Target, a DarT domain-containing protein: MHPKSNTLFHFTKSSDTLKCVLKSGFWPRYCPEDVSWVGYEEFDYIAYPMVCFCEIPLSRLTEHVGFYGSFGLGLTREWAAKNALNPVFYTSPGSPMATSFKSFNELANRAVKPVSTELKILMRSYLSFSKPTAGTMIIDSKPIEKAFYQESEWRYVAQGDGVRQYLLAQEFSDSEIRDGHNKVTYERCLLKFTPADIKYIFVREDSDIPDIVNFIQTELDAYPGADLKILMSRVTSLESIRQDL

Starting design, a 66-residue minibinder: GKEEVKKELTKKFEDTFEMVKPYMKEGQIIYFLVTPIDPEYDNIYLLGPAIKQNGKFRVSYIIVEQ

Predicted structure:
Amino acid sequence: MHPKSNTLFHFTKSSDTLKCVLKSGFWPRYCPEDVSWVGYEEFDYIAYPMVCFCEIPLSRLTEHVGFYGSFGLGLTREWAAKNALNPVFYTSPGSPMATSFKSFNELANRAVKPVSTELKILMRSYLSFSKPTAGTMIIDSKPIEKAFYQESEWRYVAQGDGVRQYLLAQEFSDSEIRDGHNKVTYERCLLKFTPADIKYIFVREDSDIPDIVNFIQTELDAYPGADLKILMSRVTSLESIRQDL
Amino acid sequence: GKEEVKKELTKKFEDTFEMVKPYMKEGQIIYFLVTPIDPEYDNIYLLGPAIKQNGKFRVSYIIVEQ
Repeated sequence: MHPKSNTLFHFTKSSDTLKCVLKSGFWPRYCPEDVSWVGYEEFDYIAYPMVCFCEIPLSRLTEHVGFYGSFGLGLTREWAAKNALNPVFYTSPGSPMATSFKSFNELANRAVKPVSTELKILMRSYLSFSKPTAGTMIIDSKPIEKAFYQESEWRYVAQGDGVRQYLLAQEFSDSEIRDGHNKVTYERCLLKFTPADIKYIFVREDSDIPDIVNFIQTELDAYPGADLKILMSRVTSLESIRQDL
Repeated sequence: GKEEVKKELTKKFEDTFEMVKPYMKEGQIIYFLVTPIDPEYDNIYLLGPAIKQNGKFRVSYIIVEQ
């Protein structure tokens, strides 16, 4: 029997970023996603305002720390459902499912009448939750076959009035445009949680624990004291877990 | 600073792609991830697919700043 997971993990590389997330929530910045697997001729990247999580068993967490960073949060499945997070749809490269986005675009371009804005938004929403099952990567000159579906990714994709659904690569590469749109998602789209939504707080090593505990006590003091005591009990180091896993 | 890092990433990508290019098969997509040497700038990285199509190469990359 394989281990089950009901926990969504998000990791970052610094204690300071973890503190910002604990205080203010997750900031859905525009993140370029590769869409070359669809087969569009015009572009290979679309940037979506999103926050990504991995739903994997705790026993697999340490094997992936190098890619994610050593500071992180584990959030409940119930919180994910309440906040409209969705699992990524993994499509086999080259399959009809994977190329359906290209087919839609071709049909829309050939239409005598313009395709409705609502239909375009809907199709791009589905695309923003879609990934191939696997791919060939080269990471700093090292080739690797990556099974993307093994990350069991979930996404929060920000939506709302004044929030651009996506940025093209050209727009994303322009720091003024990118930072302006990121500011809008900071102001309108922060992905919030409470202490009760957190199952785990991870730090790199035991010596990081007092600083995070102090931060919880001083900067999150608007929450009930009992909730903060439970939250502090969920702080653990990856150093400690690695020794027992 | 940042501009020197972006030049580093672009140069590393170009060098790596030229080494990989002879081994790419028709229709193949390879995804590149290039990170900076200086860990102070680990929030800046390059992503890029290279695609071999009809005997030609299409390369698109983007530099991400988080």

None of these binders was made or assayed, so the structures and binding effects are all predictions.

The site had two main parts. The binder's first strand paired with the target's Thr136–Asp140 stretch, through backbone hydrogen bonds from binder Tyr31 and Leu33, while its first helix reached target Ile138 and Ser141. The second and third strands covered a mixed patch of the target, with hydrophobic surface at Pro32, Tyr45 and Phe172 and polar groups at Ser36 and Asp44.

I30L, in the first strand, was predicted to be strongly beneficial compared with the starting design. The leucine rested against target Thr136 and Ile138, just as the isoleucine had. Elsewhere, binder Val20 lost contact with target Ile138, and binder Tyr31 lost its hydrogen bond to target Asp34, so the contacts did not explain the gain. Moving the side-chain branch away from the backbone may have eased the fit. This variant became the running best.

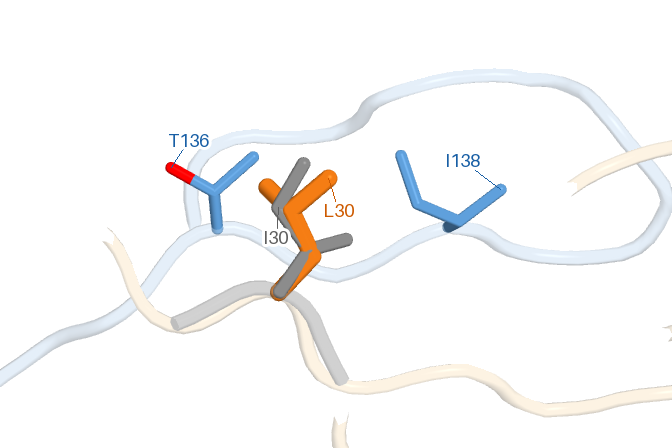
I30L, with the old side chain in gray, the new one in orange, and target Thr136 and Ile138 in blue. Only one of the repeated predictions is pictured each time, with dashes for its possible hydrogen bonds; the discussion ignores those that don't recur across predictions.

L47Q/P49T, in the second strand, was predicted to be neutral. Gln47 gave up the leucine's packing against target Tyr45, kept the backbone hydrogen bond to it, and bonded to the backbone of target Pro32. Thr49 traded the proline's packing against target Ser36, Asp44 and Tyr45 for hydrogen bonds to Asp34 and Tyr45. The new polar contacts may only have offset the lost packing, and the running best stayed as it was.

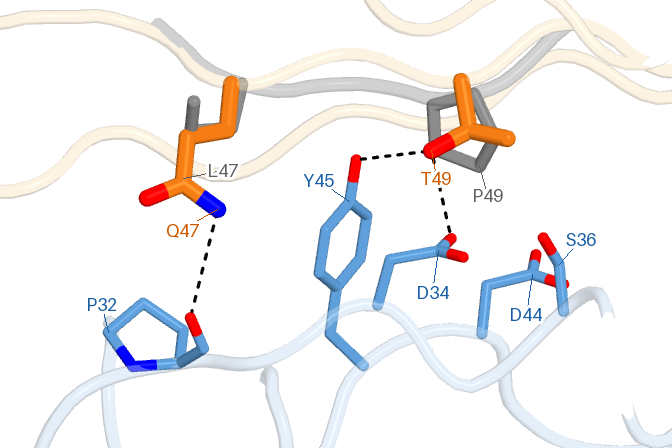
L47Q/P49T with target Pro32, Asp34, Ser36, Asp44 and Tyr45.

For F32M, the predicted effect was strongly negative. Both side chains at this first-strand position lay against target Ile138, but binder Thr16 stopped packing against target Ser141, and binder Val64 lost target Phe172. A rigid ring perhaps supported the interface better than a flexible methionine could. Phe32 was retained.

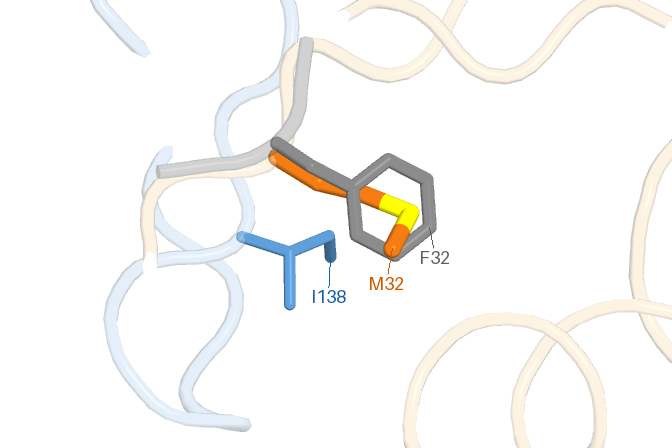
F32M beside target Ile138.

V20Y/L47Q was predicted to be strongly deleterious. In the running best, Val20 in the helix had no consistent target contact, while Leu47 leaned on target Tyr45 and bonded to it through the backbone. The variant could not be placed reliably on the target, leaving no new contacts to interpret, and it was dropped.

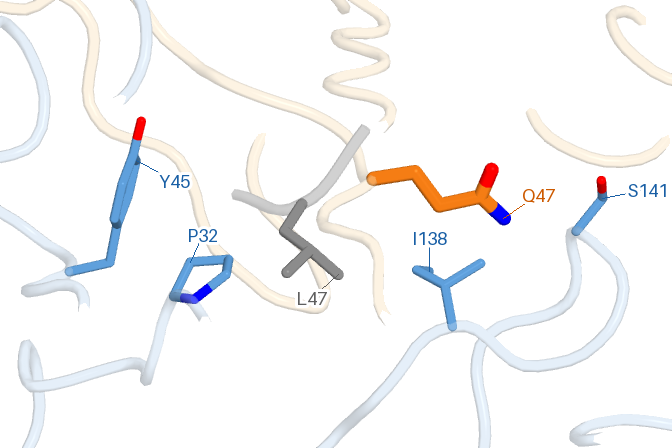
L47Q with target Pro32, Tyr45, Ile138 and Ser141.

I29L/L30V also had a large negative predicted effect. Beforehand, binder Ile29 had sat against target Trp37, and Leu30 against target Thr136 and Ile138; afterwards, no dependable binding mode emerged. Both mutations kept the first strand hydrophobic, which suggested that side-chain shape mattered, although neither could be blamed individually. Neither was kept.

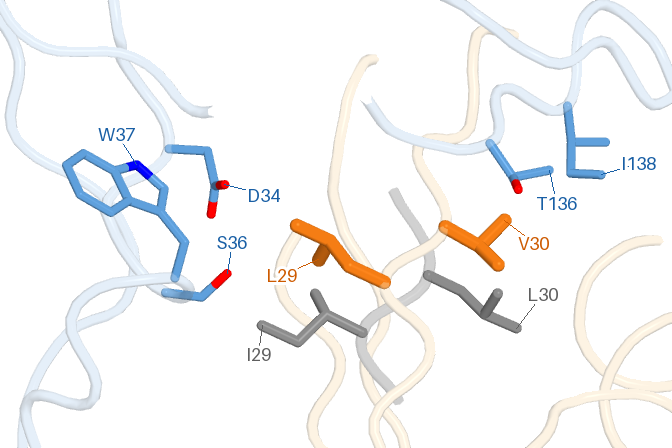
I29L/L30V with target Asp34, Ser36, Trp37, Thr136 and Ile138.

The prediction for Q28I/S60A was strongly deleterious. Binder Gln28, in the first strand, had only grazed target Thr136, whereas Ser60, in the third, had hydrogen-bonded to target Asp44. Alanine removed that hydroxyl, but the modelled complex was too uncertain to show which mutation did the damage. The running best still carried only I30L.

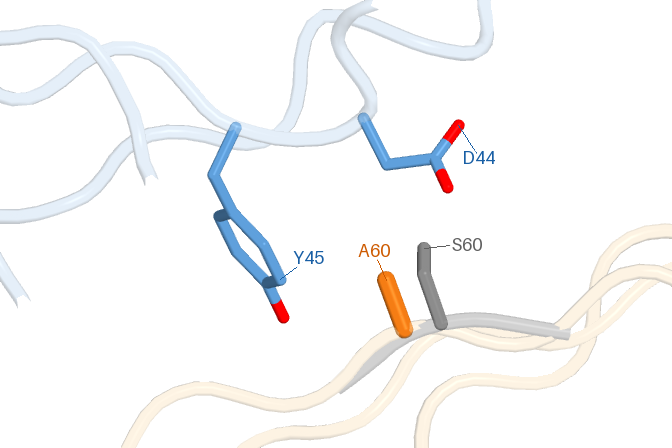
S60A with target Asp44 and Tyr45.

Y31W was predicted to be strongly deleterious. Binder Tyr31 had occupied the middle of the strand pairing, its backbone bonded to target Thr136 and Ile138 while it nestled against Asp34, Gly135, Met137 and Phe148. With tryptophan, the binder found no convincing placement. The larger ring may have been hard to accommodate in this particular background, and the variant was set aside.

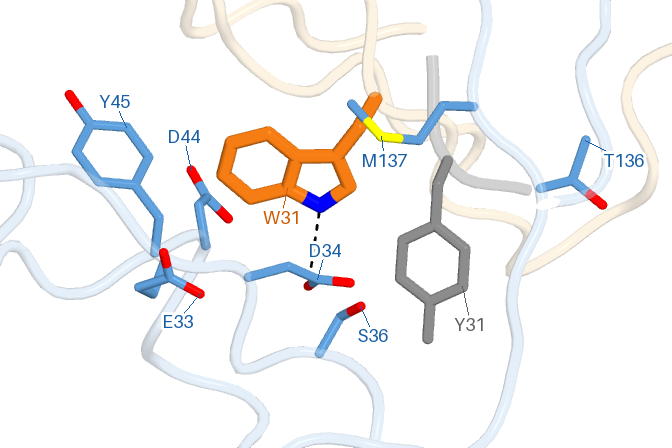
Y31W with target residues including Asp34, Ser36, Thr136 and Met137.

V20Y/Y31W/P49T was predicted to be beneficial. Tyr20 reached from the helix to target Ile138 and hydrogen-bonded to the backbone of Ser141, spanning a gap that valine had left. Trp31 preserved the strand pairing, hydrogen-bonded to target Asp34, and lay against Asp34, Pro132 and Gly135. Thr49 again replaced the proline's packing with hydrogen bonds to target Asp34 and Tyr45, and binder Arg58 gained bonds to the backbone of target Tyr40 and Glu41.

Each of these mutations had already appeared in a neutral or deleterious variant, so context evidently mattered. Since Trp31 and Thr49 both engaged target Asp34, one possibility was that replacing the proline helped the indole settle beside that carboxylate. All three joined I30L in the running best.

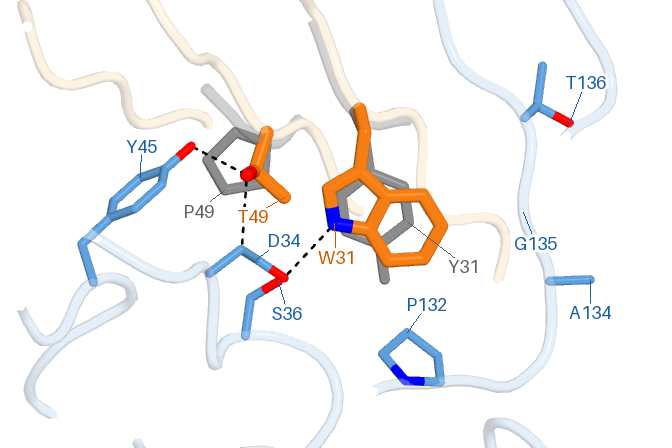
Y31W/P49T with target residues including Asp34, Tyr45, Pro132 and Gly135.

L30N/I51T had a strongly negative predicted effect. Asn30 contacted target Ile138 in place of the leucine's Thr136. In the second strand, Thr51 lost the isoleucine's contact with target Ser36 and merely brushed Asp44. Both mutations put a polar group where a hydrophobic one had been without gaining a hydrogen bond to the target, a plausible reason for the loss. The pair was discarded.

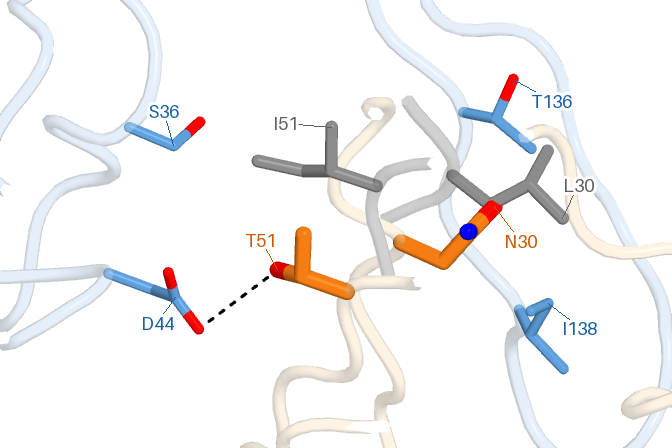
L30N/I51T with target Ser36, Asp44, Thr136 and Ile138.

Y20S/L30H was likewise predicted to be strongly deleterious. Serine kept a hydroxyl at position 20 but apparently lacked the reach to use it, and the tyrosine's contacts with target Ile138 and Ser141 disappeared. His30 only skimmed target Thr136 and Ile138, and binder Ile51 came away from target Ser36. Either mutation could have been responsible, and neither was carried forward.

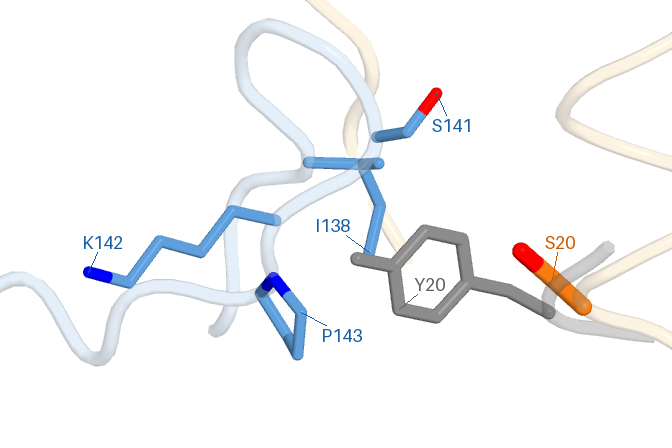
Y20S with target Ile138, Ser141, Lys142 and Pro143.

With W31D/Y61K/I62V, the predicted effect was large and negative. Asp31 maintained the backbone pairing but lost the indole's packing and hydrogen bond, and it placed a negative charge near target Asp34, where repulsion was likely. In the third strand, Lys61 remained as marginal to target Tyr45 as the tyrosine had been. Val62 kept target Pro32, Tyr45 and Ala169 but, unlike isoleucine, fell short of Phe172. The running best was unchanged.

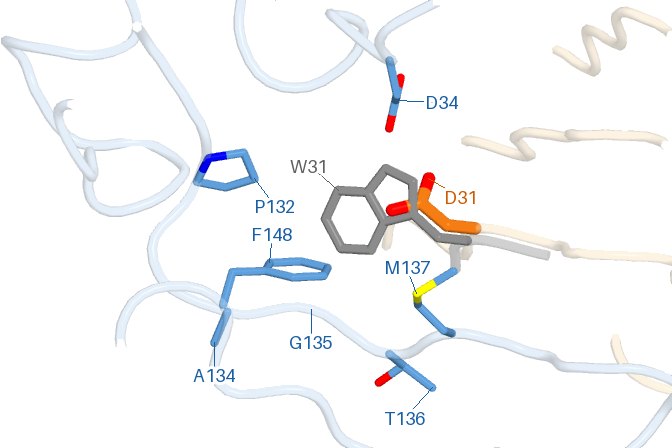
W31D with target residues including Asp34, Pro132, Gly135 and Phe148.

W31E/V64Y was predicted to be strongly deleterious too. It removed the indole that had bonded to target Asp34 and enlarged the third-strand valine that had rested on target Pro32. Charge repulsion and crowding were both reasonable guesses, but there was no trustworthy complex to check them against. This variant was not kept.

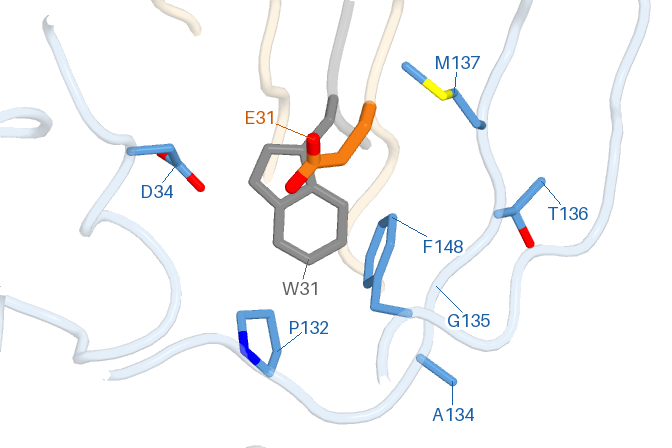
W31E with target residues including Asp34, Pro132, Gly135 and Thr136.

For T16D/D42S, the predicted effect was positive. In the helix, Asp16 kept the threonine's packing and hydrogen bond with target Ser141 and added a bond to its backbone, as suits a carboxylate facing a loop's amide. Binder Asp42, in a loop, had made glancing contact with target Lys13, while Ser42 had no regular partner. Binder Tyr20 also gained packing against target Ser141 and Pro143, although binder Ser60 lost its hydrogen bond to target Asp44. A closer fit around Ser141 seemed the likeliest explanation, but the mutations were not separated. Both entered the running best.

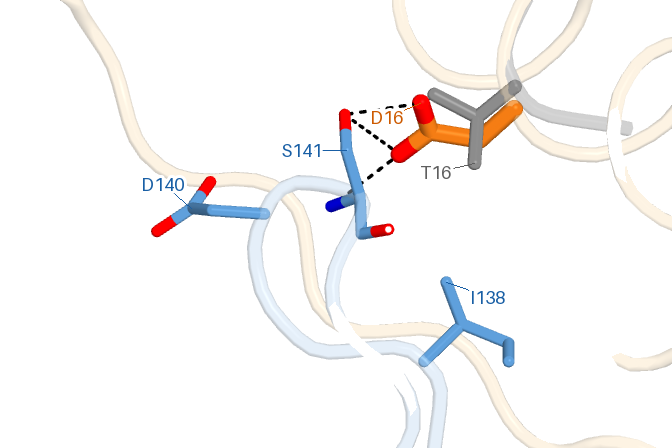
T16D with target Ile138, Asp140 and Ser141.

I29V/L30Y/Y61W was predicted to be deleterious. The smaller Val29 only brushed target Trp37, against which isoleucine had packed. Tyr30 contacted target Ile138 as well as Thr136, and Trp61 stayed at the fringe of target Tyr45. The extra aromatic bulk may have failed to make up for looser packing at Trp37, and none of these mutations was adopted.

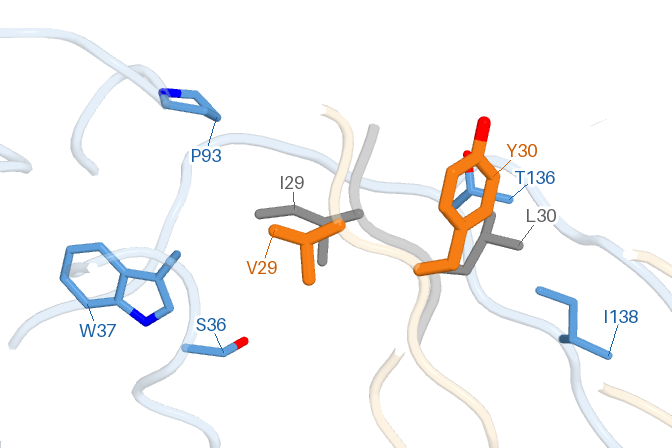
I29V/L30Y with target Ser36, Trp37, Pro93, Thr136 and Ile138.

Y20M/T49A/Q66N had a strongly negative predicted effect. Met20 still touched target Ile138 but lost the tyrosine's hydrogen bond to Ser141 and its packing against Ser141 and Pro143. Ala49 gave up the threonine's hydrogen bonds to target Asp34 and Tyr45. At the binder's C-terminus, Asn66 was as peripheral to target Arg29 as glutamine had been, so the losses at positions 20 and 49 were the likelier causes. The running best stood.

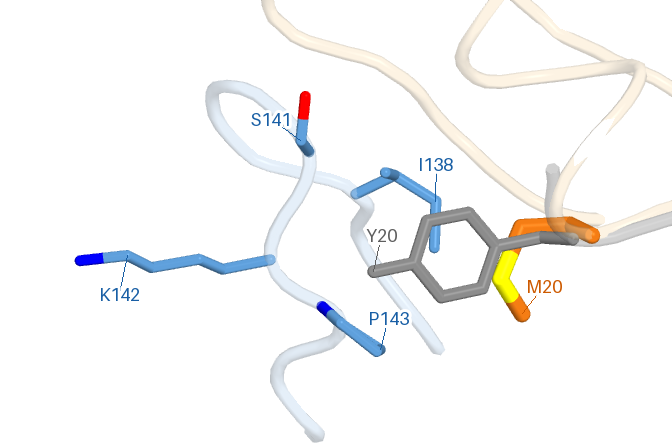
Y20M with target Ile138, Ser141, Lys142 and Pro143.

The best design overall carried T16D/V20Y/I30L/Y31W/D42S/P49T. Together these mutations were predicted to be strongly beneficial relative to the start, and the interface was modelled with confidence.

Its sequence: GKEEVKKELTKKFEDDFEMYKPYMKEGQILWFLVTPIDPEYSNIYLLGTAIKQNGKFRVSYIIVEQ

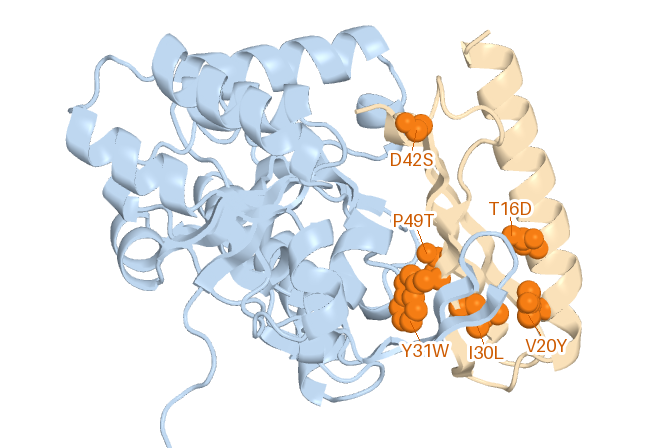
The whole final complex, with the target in pale blue, the binder in pale orange, and side chains that differ from the start as orange spheres.

Against this target, the predictions favored a binder strand paired with target Thr136–Asp140 and lined with well-fitted hydrophobic side chains: Ile29, Leu30, an aromatic at 31, Phe32 and Leu33. Leu30 and Phe32 had the clearest support, from single mutations. Near target Asp34, they favored the hydrogen-bond donors Trp31 and Thr49, although tryptophan succeeded only alongside Tyr20 and Thr49. From the helix, Tyr20 and Asp16 offered a long aromatic and a short acceptor to the target's Ser141 loop. In the third strand, Ile62 and Val64 covered target Pro32 and Phe172, and Arg58, which was never varied, formed a salt bridge with target Asp44.

The predictions disfavored variants with an acid at binder position 31, a polar residue at 30, smaller side chains at 29 or 62, or lost hydrogen bonds at 20 and 49. Those changes all came with other mutations, so they are best taken as likely things to avoid.